The target was a GTP-binding protein from a Candidatus Lokiarchaeota archaeon.

Target sequence: MEVETAVKTKKVSFIGTSGVGKTTLIKMLTNNVIPTEHQPTIALDFQNINFKDLQISMWELGGQEQFQFMWDDFIKGSSLICVVSDSTEKNVLETKKIISKYNNKRNQMIAIANKQDNKNKTLSPKEIQKSLGIETIGMVAIEKSNRRILLNLLEEKMRSL

Starting nanobody, numbered sequentially along the chain: QVQLQESGGGLVQPGGSLRLSCAASGSVSSVDAYGWYRQPPGKQREWVATITNKGNAAYADSVKGRFAISRDNAKNTVYLQMNDLKPEDTAVYYCNAQSIYGQSWGQGTQVTVSS

Modelled complex:
């Protein structure tokens, strides 16, 4: 018999322009829970996973410019906002503009410097953090260790709130 | 939990119009966004439109300019106005409600565009 359902639900929003790898990151974190993996363009998608004593509601916000005006509506109530970059110099500059617009001090924001396996075209996570002015973690898509590392970080950030 | 019931589907000629309704009941205050999805024959379900609690709306490229999503907060009802319908719009249309606790789906309403 169920006695209590005190599972805490925490919302994580993933923002960033098209092509930075938001969908791939969420697929990695949810381990095949994403129901519309191959949908090309959506304004919003989400998945729930359980990690430790948290239910993590992951919201992927559409990266196309036509959807970005809705981000304020969808990031409301997020415990954490993850801004994803493909780590190229051009995209880091574009990501800096996103941070200046949506970093409103009511939400905790970190950057995910994705695609770090492409050393010839990417800035290091340290360089990106210096440019963006927010905590930045480097990611290489598809490596198994990245899932647990990122989940532990997300849990740590959401629990400190 | 939110319960969703679609209505307004049917058979229409190319170039015609239909208005779909989605009546929401239950825990509607927890919903952050409503949407419409459709499943064409033999294809996977695809996103059509989303509307937020503040009334901001977004559309798939294939329906932009022809479809309009709206909501009536007093009736807890979401609408999809579909104009200039084409045979490619033939599908089962599903209403969706999204919150941090999960999604709710309606049972769907059939739209058939045929001459």
């Amino acid at each position: 018999m169920e006695v209590e359902t005190a599972v805490k639900t925490k919302k994580v929003s993933f923002i960033g322009t098209s092509g930075v790898g938001k969908t791939t990151l969420i697929k990695m974190l949810t381990n095949n829970v994403i129901p519309t993996e191959h949908q090309p363009t959506i304004a919003l998608d989400f998945q729930n996973i359980n990690f430790k004593d948290l239910q993590i509601s992951m919201w992927e916000l559409g990266g196309q410019e036509q959807f970005q005006f809705m981000w304020d509506d969808f990031i409301k109530g997020s415990s954490l906002i993850c801004v994803v970059s493909d780590s190229t110099e051009k995209n880091v500059l574009e990501t800096k503009k996103i941070i200046s617009k949506y970093n409103n001090k009511r939400n905790q924001m970190i950057a995910i410097a994705n695609k770090q396996d492409n050393k010839n075209k990417t800035l290091s996570p340290k360089e990106i953090q210096k440019s963006l002015g927010i905590e930045t973690i480097g990611m290489v898509a598809i490596e198994k260790s990245n899932r647990r590392i990122l989940l532990n970080l997300l849990e740590e950030k959401m629990r400190s709130l | 939990q939110v319960q969703l019931q679609e209505s307004g589907g049917g058979l229409v000629q190319p170039g015609g119009s239909l208005r779909l309704s989605c009546a929401a009941s239950g825990s509607v205050s927890s919903v952050d966004a409503y949407g419409w999805y459709r499943q064409p024959p033999g294809k996977q379900r695809e996103w059509v439109a989303t509307i937020t609690n503040k009334g901001n709306a977004a559309y798939a490229d294939s329906v932009k300019g022809r479809f309009a999503i709206s909501r009536d907060n007093a009736k807890n009802t979401v609408y999809l106005q579909m104009n200039d319908l084409k045979p490619e719009d033939t599908a089962v249309y599903y209403c969706n409600a999204q919150s941090i606790y999960g999604q709710s789906w309606g049972q769907g309403t059939q739209v058939t565009v045929s001459s």

All structures and binding outcomes described here were computed rather than measured.

## Round 1: Tyr59Phe

The binder's Tyr59, in CDR2, only grazed target Gln66 and Phe67. Changing it to phenylalanine decreased predicted affinity. The variant could not be placed reliably on the target, and the tyrosine's slight contacts did not explain why losing its hydroxyl mattered.

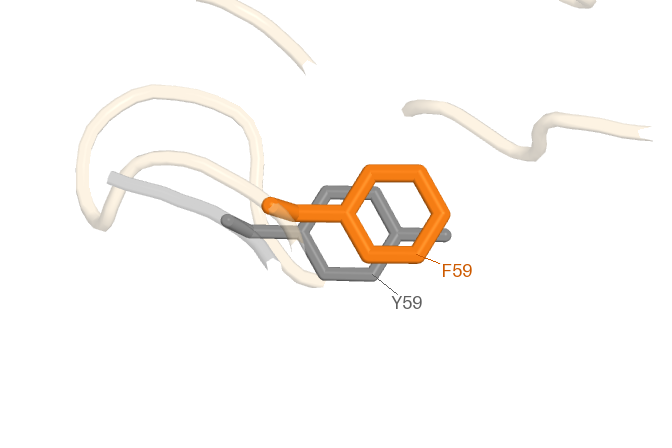
Tyr59Phe, with the old side chain gray and the new one orange; target residues, blue in the close-ups, are too distant to be drawn here. These views use one predicted model apiece and draw its polar contacts as dashes; a bond that most other predictions lack is treated as absent in the text.

## Round 2: Ile100Leu

Ile100 in CDR3 rested against target Thr9, Lys11 and Trp59, and its backbone hydrogen-bonded to Ser57. The leucine variant was expected to be a weaker binder. Its position on the target was uncertain. Isoleucine branches next to the backbone and favors an extended chain, which may suit pairing with a target strand.

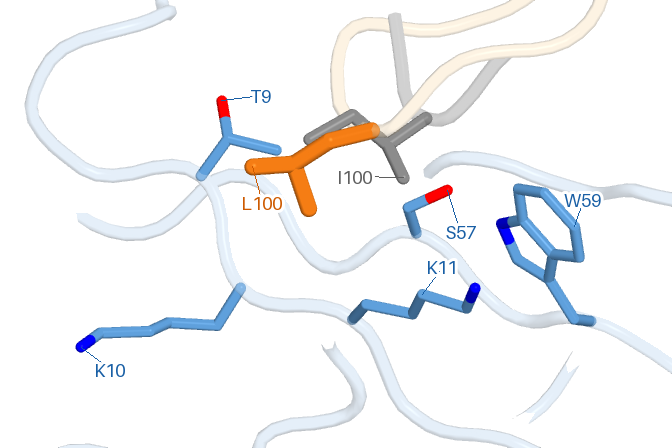
Ile100Leu beside target Thr9, Lys11, Ser57 and Trp59.

## Round 3: Thr52Pro + Ser99Lys

Thr52 in CDR2 lay against target Met70, Asp73 and Phe74 and hydrogen-bonded to Asp73, while Ser99 in CDR3 brushed Phe46 and Trp59. Together the mutations were predicted to be harmful. No dependable complex emerged. Proline cannot donate a hydrogen bond, a plausible cost, but the lysine could also have been responsible.

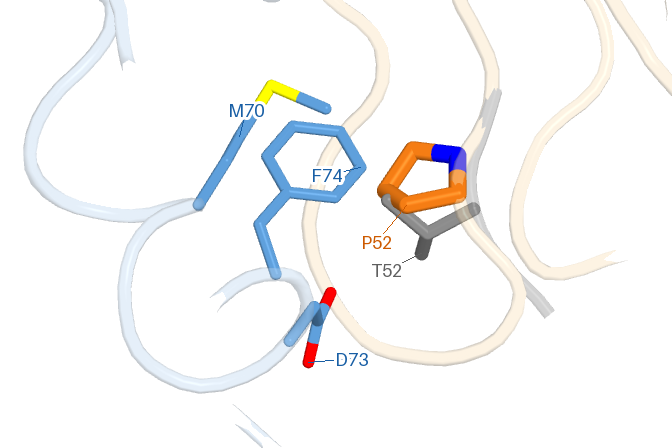
Thr52Pro, overlaid on the earlier pose, with target Met70, Asp73 and Phe74.

## Round 4: Gln103Met

Gln103 in CDR3 leaned on target Phe46. With methionine there, predicted affinity fell. The model gave no trustworthy arrangement, and the contacts offered no explanation, since methionine usually suits an aromatic neighbor.

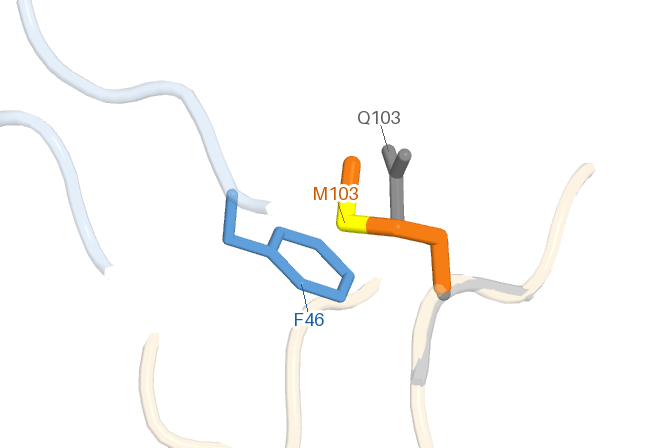
Gln103Met, overlaid on the earlier pose, beside target Phe46.

## Round 5: Asp32Ala + Thr52Lys

Asp32 in CDR1 contacted target Trp59, and Thr52 held its hydrogen bond to Asp73. The double mutant was expected to bind more weakly. Its placement was unresolved. Although lysine complements aspartate in charge, it may have been too long for this site; the shortening of residue 32 was an equally possible cause.

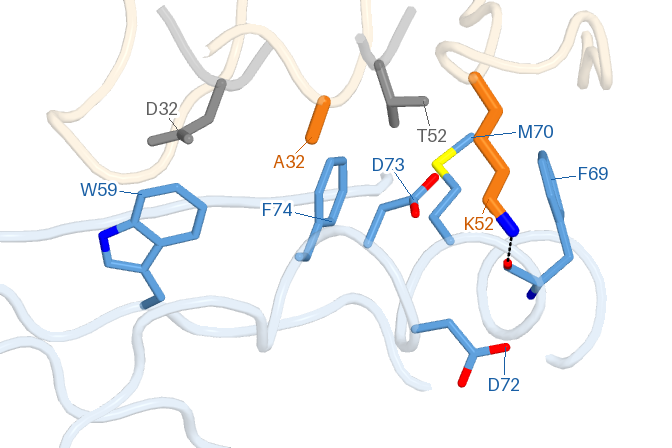
Asp32Ala + Thr52Lys near target Trp59, Met70, Asp73 and Phe74.

## Round 6: Gly102Thr

Gly102 in CDR3 made glancing contact with target Phe46 and Asn48. Threonine was predicted to be harmful. No convincing binding geometry was found. Glycine permits backbone angles that other residues resist, and the loop may have needed that freedom.

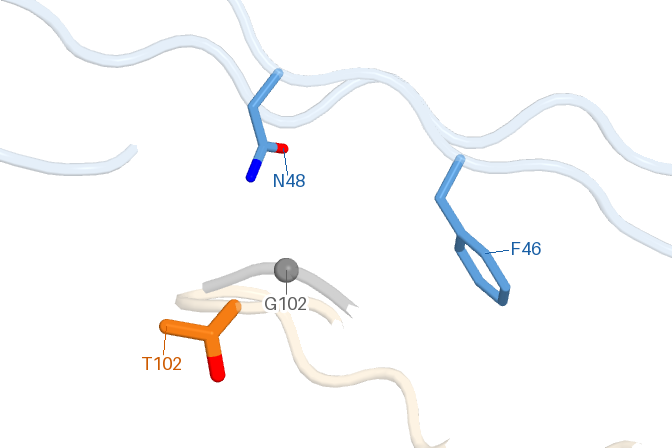
Gly102Thr next to target Phe46 and Asn48.

## Round 7: Asp32Phe + Tyr101Leu

Asp32 sat against target Trp59, and Tyr101 in CDR3 lightly touched Thr9 and Asn48. Predicted affinity decreased when both were replaced. This variant also lacked a reliable pose. Adding a ring near the target's aromatic residues was apparently not enough, though the two mutations could not be judged separately.

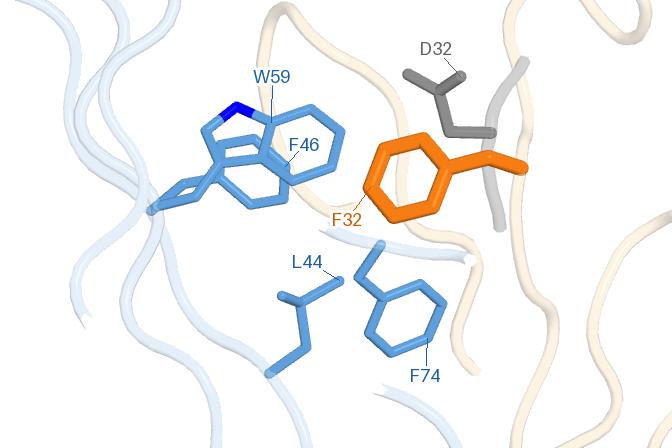
Asp32Phe near target Leu44, Phe46, Trp59 and Phe74.

## Round 8: Lys54Arg + Gln98Lys

Lys54 in CDR2 formed a salt bridge with target Asp73, and Gln98 in CDR3 lay across Leu44 and Phe46. The pair was expected to give a stronger binder, and both mutations entered the running best.

Arg54 kept the salt bridge and Lys98 kept both hydrophobic neighbors, while binder Ile100 lost contact with target Trp59. Arginine may engage a carboxylate better through its broad charged group, and lysine's methylene chain may suit a nonpolar surface. Neither mutation was tested alone, so neither could take the credit.

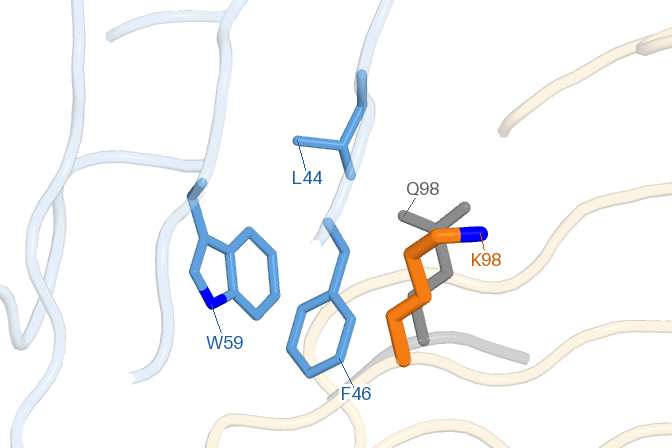
Gln98Lys with target Leu44, Phe46 and Trp59.

## Round 9: Ser99Thr

In the running best, Ser99 skimmed target Phe46, Ser57 and Trp59. Threonine increased predicted affinity and was carried forward. It made the same faint contacts, so these did not explain the gain. Its branched side chain may instead have steadied CDR3 in an extended conformation.

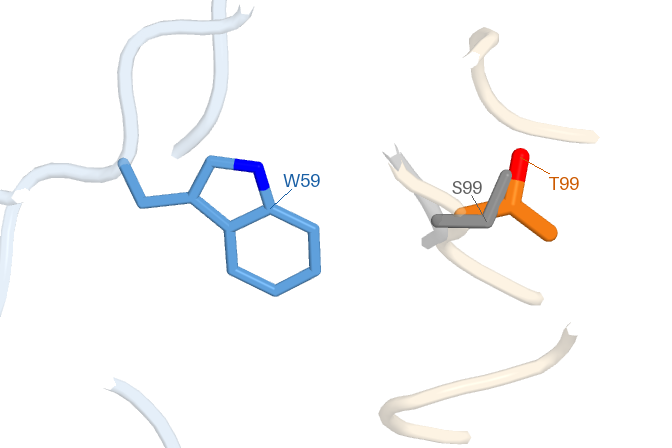
Ser99Thr beside target Trp59.

## Round 10: Asn56Ser + Ile100Val

Asn56 in CDR2 touched target Phe69 and hydrogen-bonded to Asp73. Ile100 contacted Thr9 and Lys11, with backbone hydrogen bonds to Asn48 and Ser57. Shortening both residues was predicted to be harmful.

Ser56 retained its partners, but the binder shifted. Val100 now met target Phe46 and Trp59 and kept only the bond to Asn48. Binder Lys98 traded side-chain contact with Leu44 for a hydrogen bond to its backbone, and Thr50 gained Met70. In the framework, Trp47 lost target Ala43 and Lys64 lost its bond to Gln66. Isoleucine's length may have mattered as well as its branching, although Ser56 could have contributed to the shift.

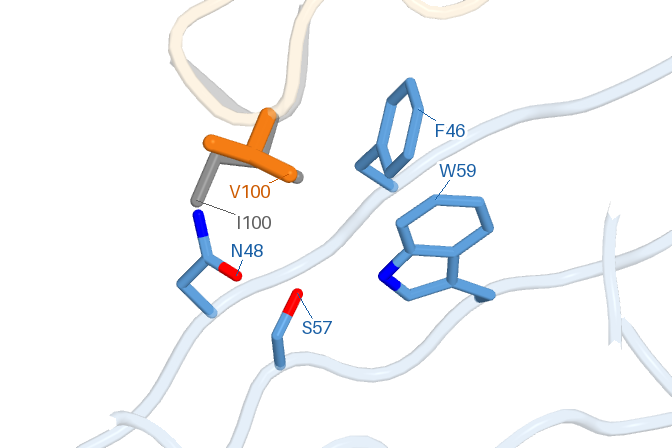
Ile100Val, with the old binder overlaid on the new pose, near target Phe46, Asn48, Ser57 and Trp59.

## Round 11: Lys98Arg

Lys98 stretched over target Leu44 and Phe46. Arginine in its place caused a large decrease in predicted affinity. The variant had no credible docked position. Because the charge was unchanged, shape was the likelier problem: the wide guanidinium group may not have fitted where glutamine and lysine had.

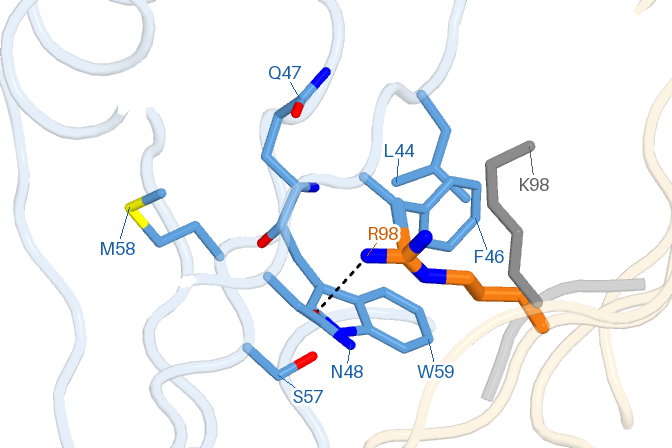
Lys98Arg among target Leu44, Phe46, Ser57 and Trp59.

## Round 12: Lys98Trp

The same lysine, on target Leu44 and Phe46, was next changed to tryptophan. This variant was expected to be a much weaker binder. It too could not be positioned with confidence. Taken with arginine, the result suggested limited room for a broad side chain, even a hydrophobic one.

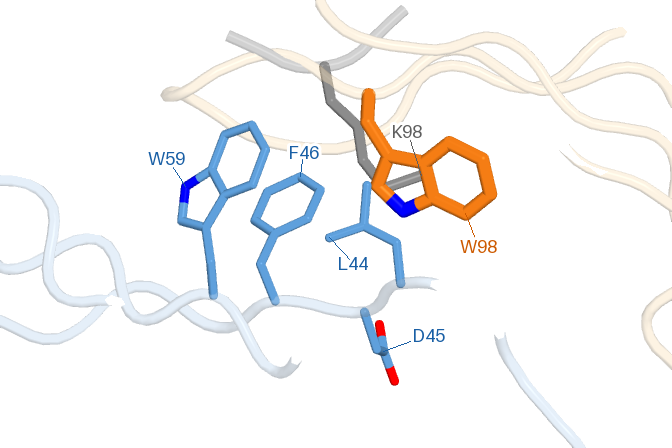
Lys98Trp among target Leu44, Phe46 and Trp59.

## Round 13: Gly102His

Gly102 still lay at the fringe of target Phe46 and Asn48. Histidine was predicted to be very harmful. It brushed Phe46 alone and gained no new partner. As with threonine, a side chain here may have strained the loop or crowded its approach to the target strand.

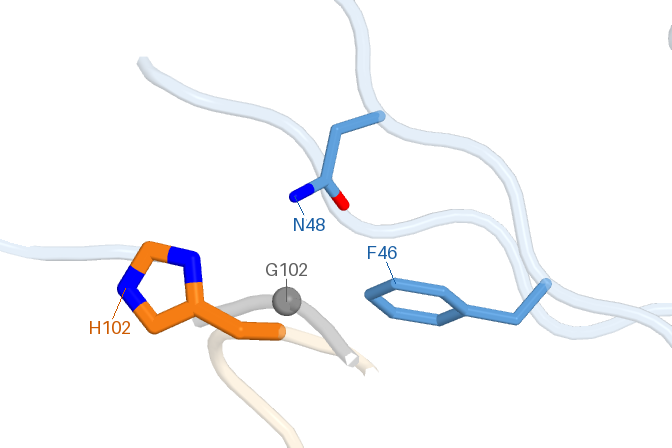
Gly102His next to target Phe46 and Asn48.

## Round 14: Tyr101Met

Tyr101 by now rested on target Thr9 and made a backbone hydrogen bond to Asn48. Predicted affinity decreased with methionine. Both interactions survived, leaving the cause unclear. A rigid ring may cover this surface better than a flexible chain, consistent with the earlier variant containing Leu101.

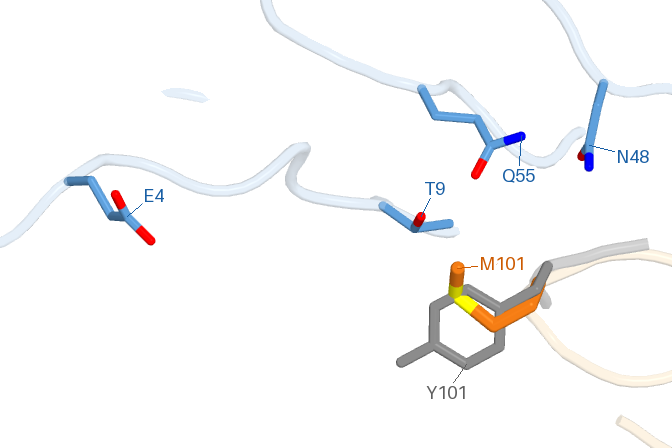
Tyr101Met near target Glu4, Thr9, Asn48 and Gln55.

## Round 15: Thr52Ser

Thr52 contacted target Asp73 and Phe74 and hydrogen-bonded to the aspartate. Serine was predicted to be helpful and joined the running best.

Ser52 preserved these interactions. Elsewhere, binder Lys98 gained contact with target Trp59, while Ala58 lost Met70. Removing a methyl group while keeping the hydroxyl may have let the binder settle more favorably. A preference for a small hydrogen-bond donor would also fit the proline and lysine variants.

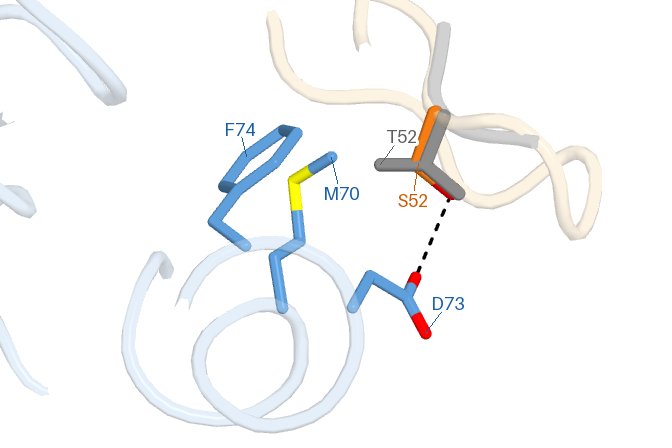
Thr52Ser with target Met70, Asp73 and Phe74.

## Round 16: Ala58Phe

Ala58 in CDR2 sat against target Phe67. With phenylalanine, the nanobody was expected to be a far weaker binder.

The ring reached target Phe69, Met70 and Phe74 but no longer met Phe67. Binder Asn56 gained packing against Asp73 while losing Phe69 and Met70. The bulky side chain probably disturbed the fit of CDR2 along the helix, outweighing its new hydrophobic contacts.

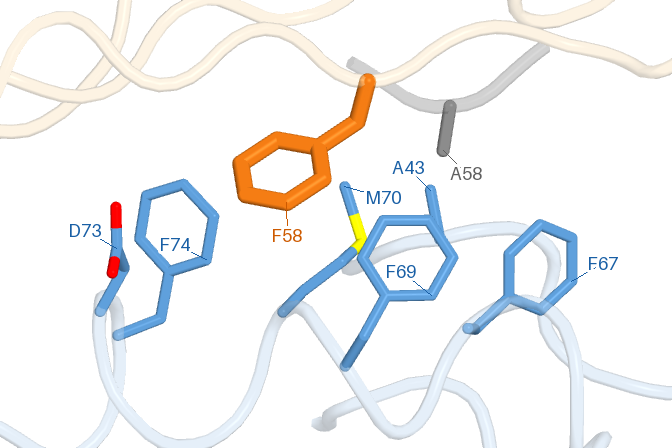
Ala58Phe among target Phe67, Phe69, Met70 and Phe74.

## The resulting design

The best design overall carried Thr52Ser + Lys54Arg + Gln98Lys + Ser99Thr. It was expected to be a much stronger binder than the starting nanobody, although its modelled interface was only moderately confident.

Final sequence: QVQLQESGGGLVQPGGSLRLSCAASGSVSSVDAYGWYRQPPGKQREWVATISNRGNAAYADSVKGRFAISRDNAKNTVYLQMNDLKPEDTAVYYCNAKTIYGQSWGQGTQVTVSS

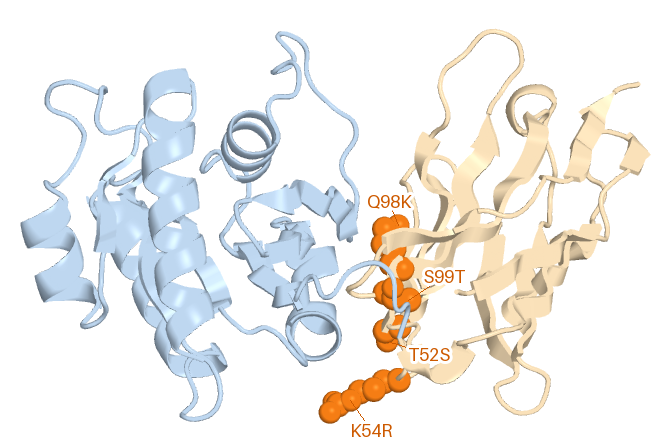
The final complex, with the target pale blue, the binder pale orange and the mutated side chains as orange spheres.

## What the target wants

On the target's helical surface, the predictions favored a polar cluster around Asp73: a small hydroxyl at binder position 52, a positive charge at 54 and a hydrogen bond from Asn56. Binder Ala33, Thr50 and Ser52 met target Phe74, and the small Ala58 met Phe67. The framework contributed too, with Trp47 against target Ile42, Ala43 and Phe67, and Lys64 bonded to Gln66.

On the target's strands, they favored a slender side chain at binder position 98, with lysine lying over Leu44, Phe46 and Trp59, followed by threonine at 99. Binder Ile100 and Tyr101 covered target Thr9 and made backbone hydrogen bonds to Ser57 and Asn48, respectively. Asp32 and Gln103 completed the patch against target Trp59 and Phe46.

The predictions argued most strongly against bulk at binder positions 58, 98 and 102, the last being best left as glycine. They also disfavored the replacements tried for Tyr59, Ile100, Tyr101 and Gln103. Despite the target's many aromatic residues, modest changes that preserved existing contacts fared better than added rings.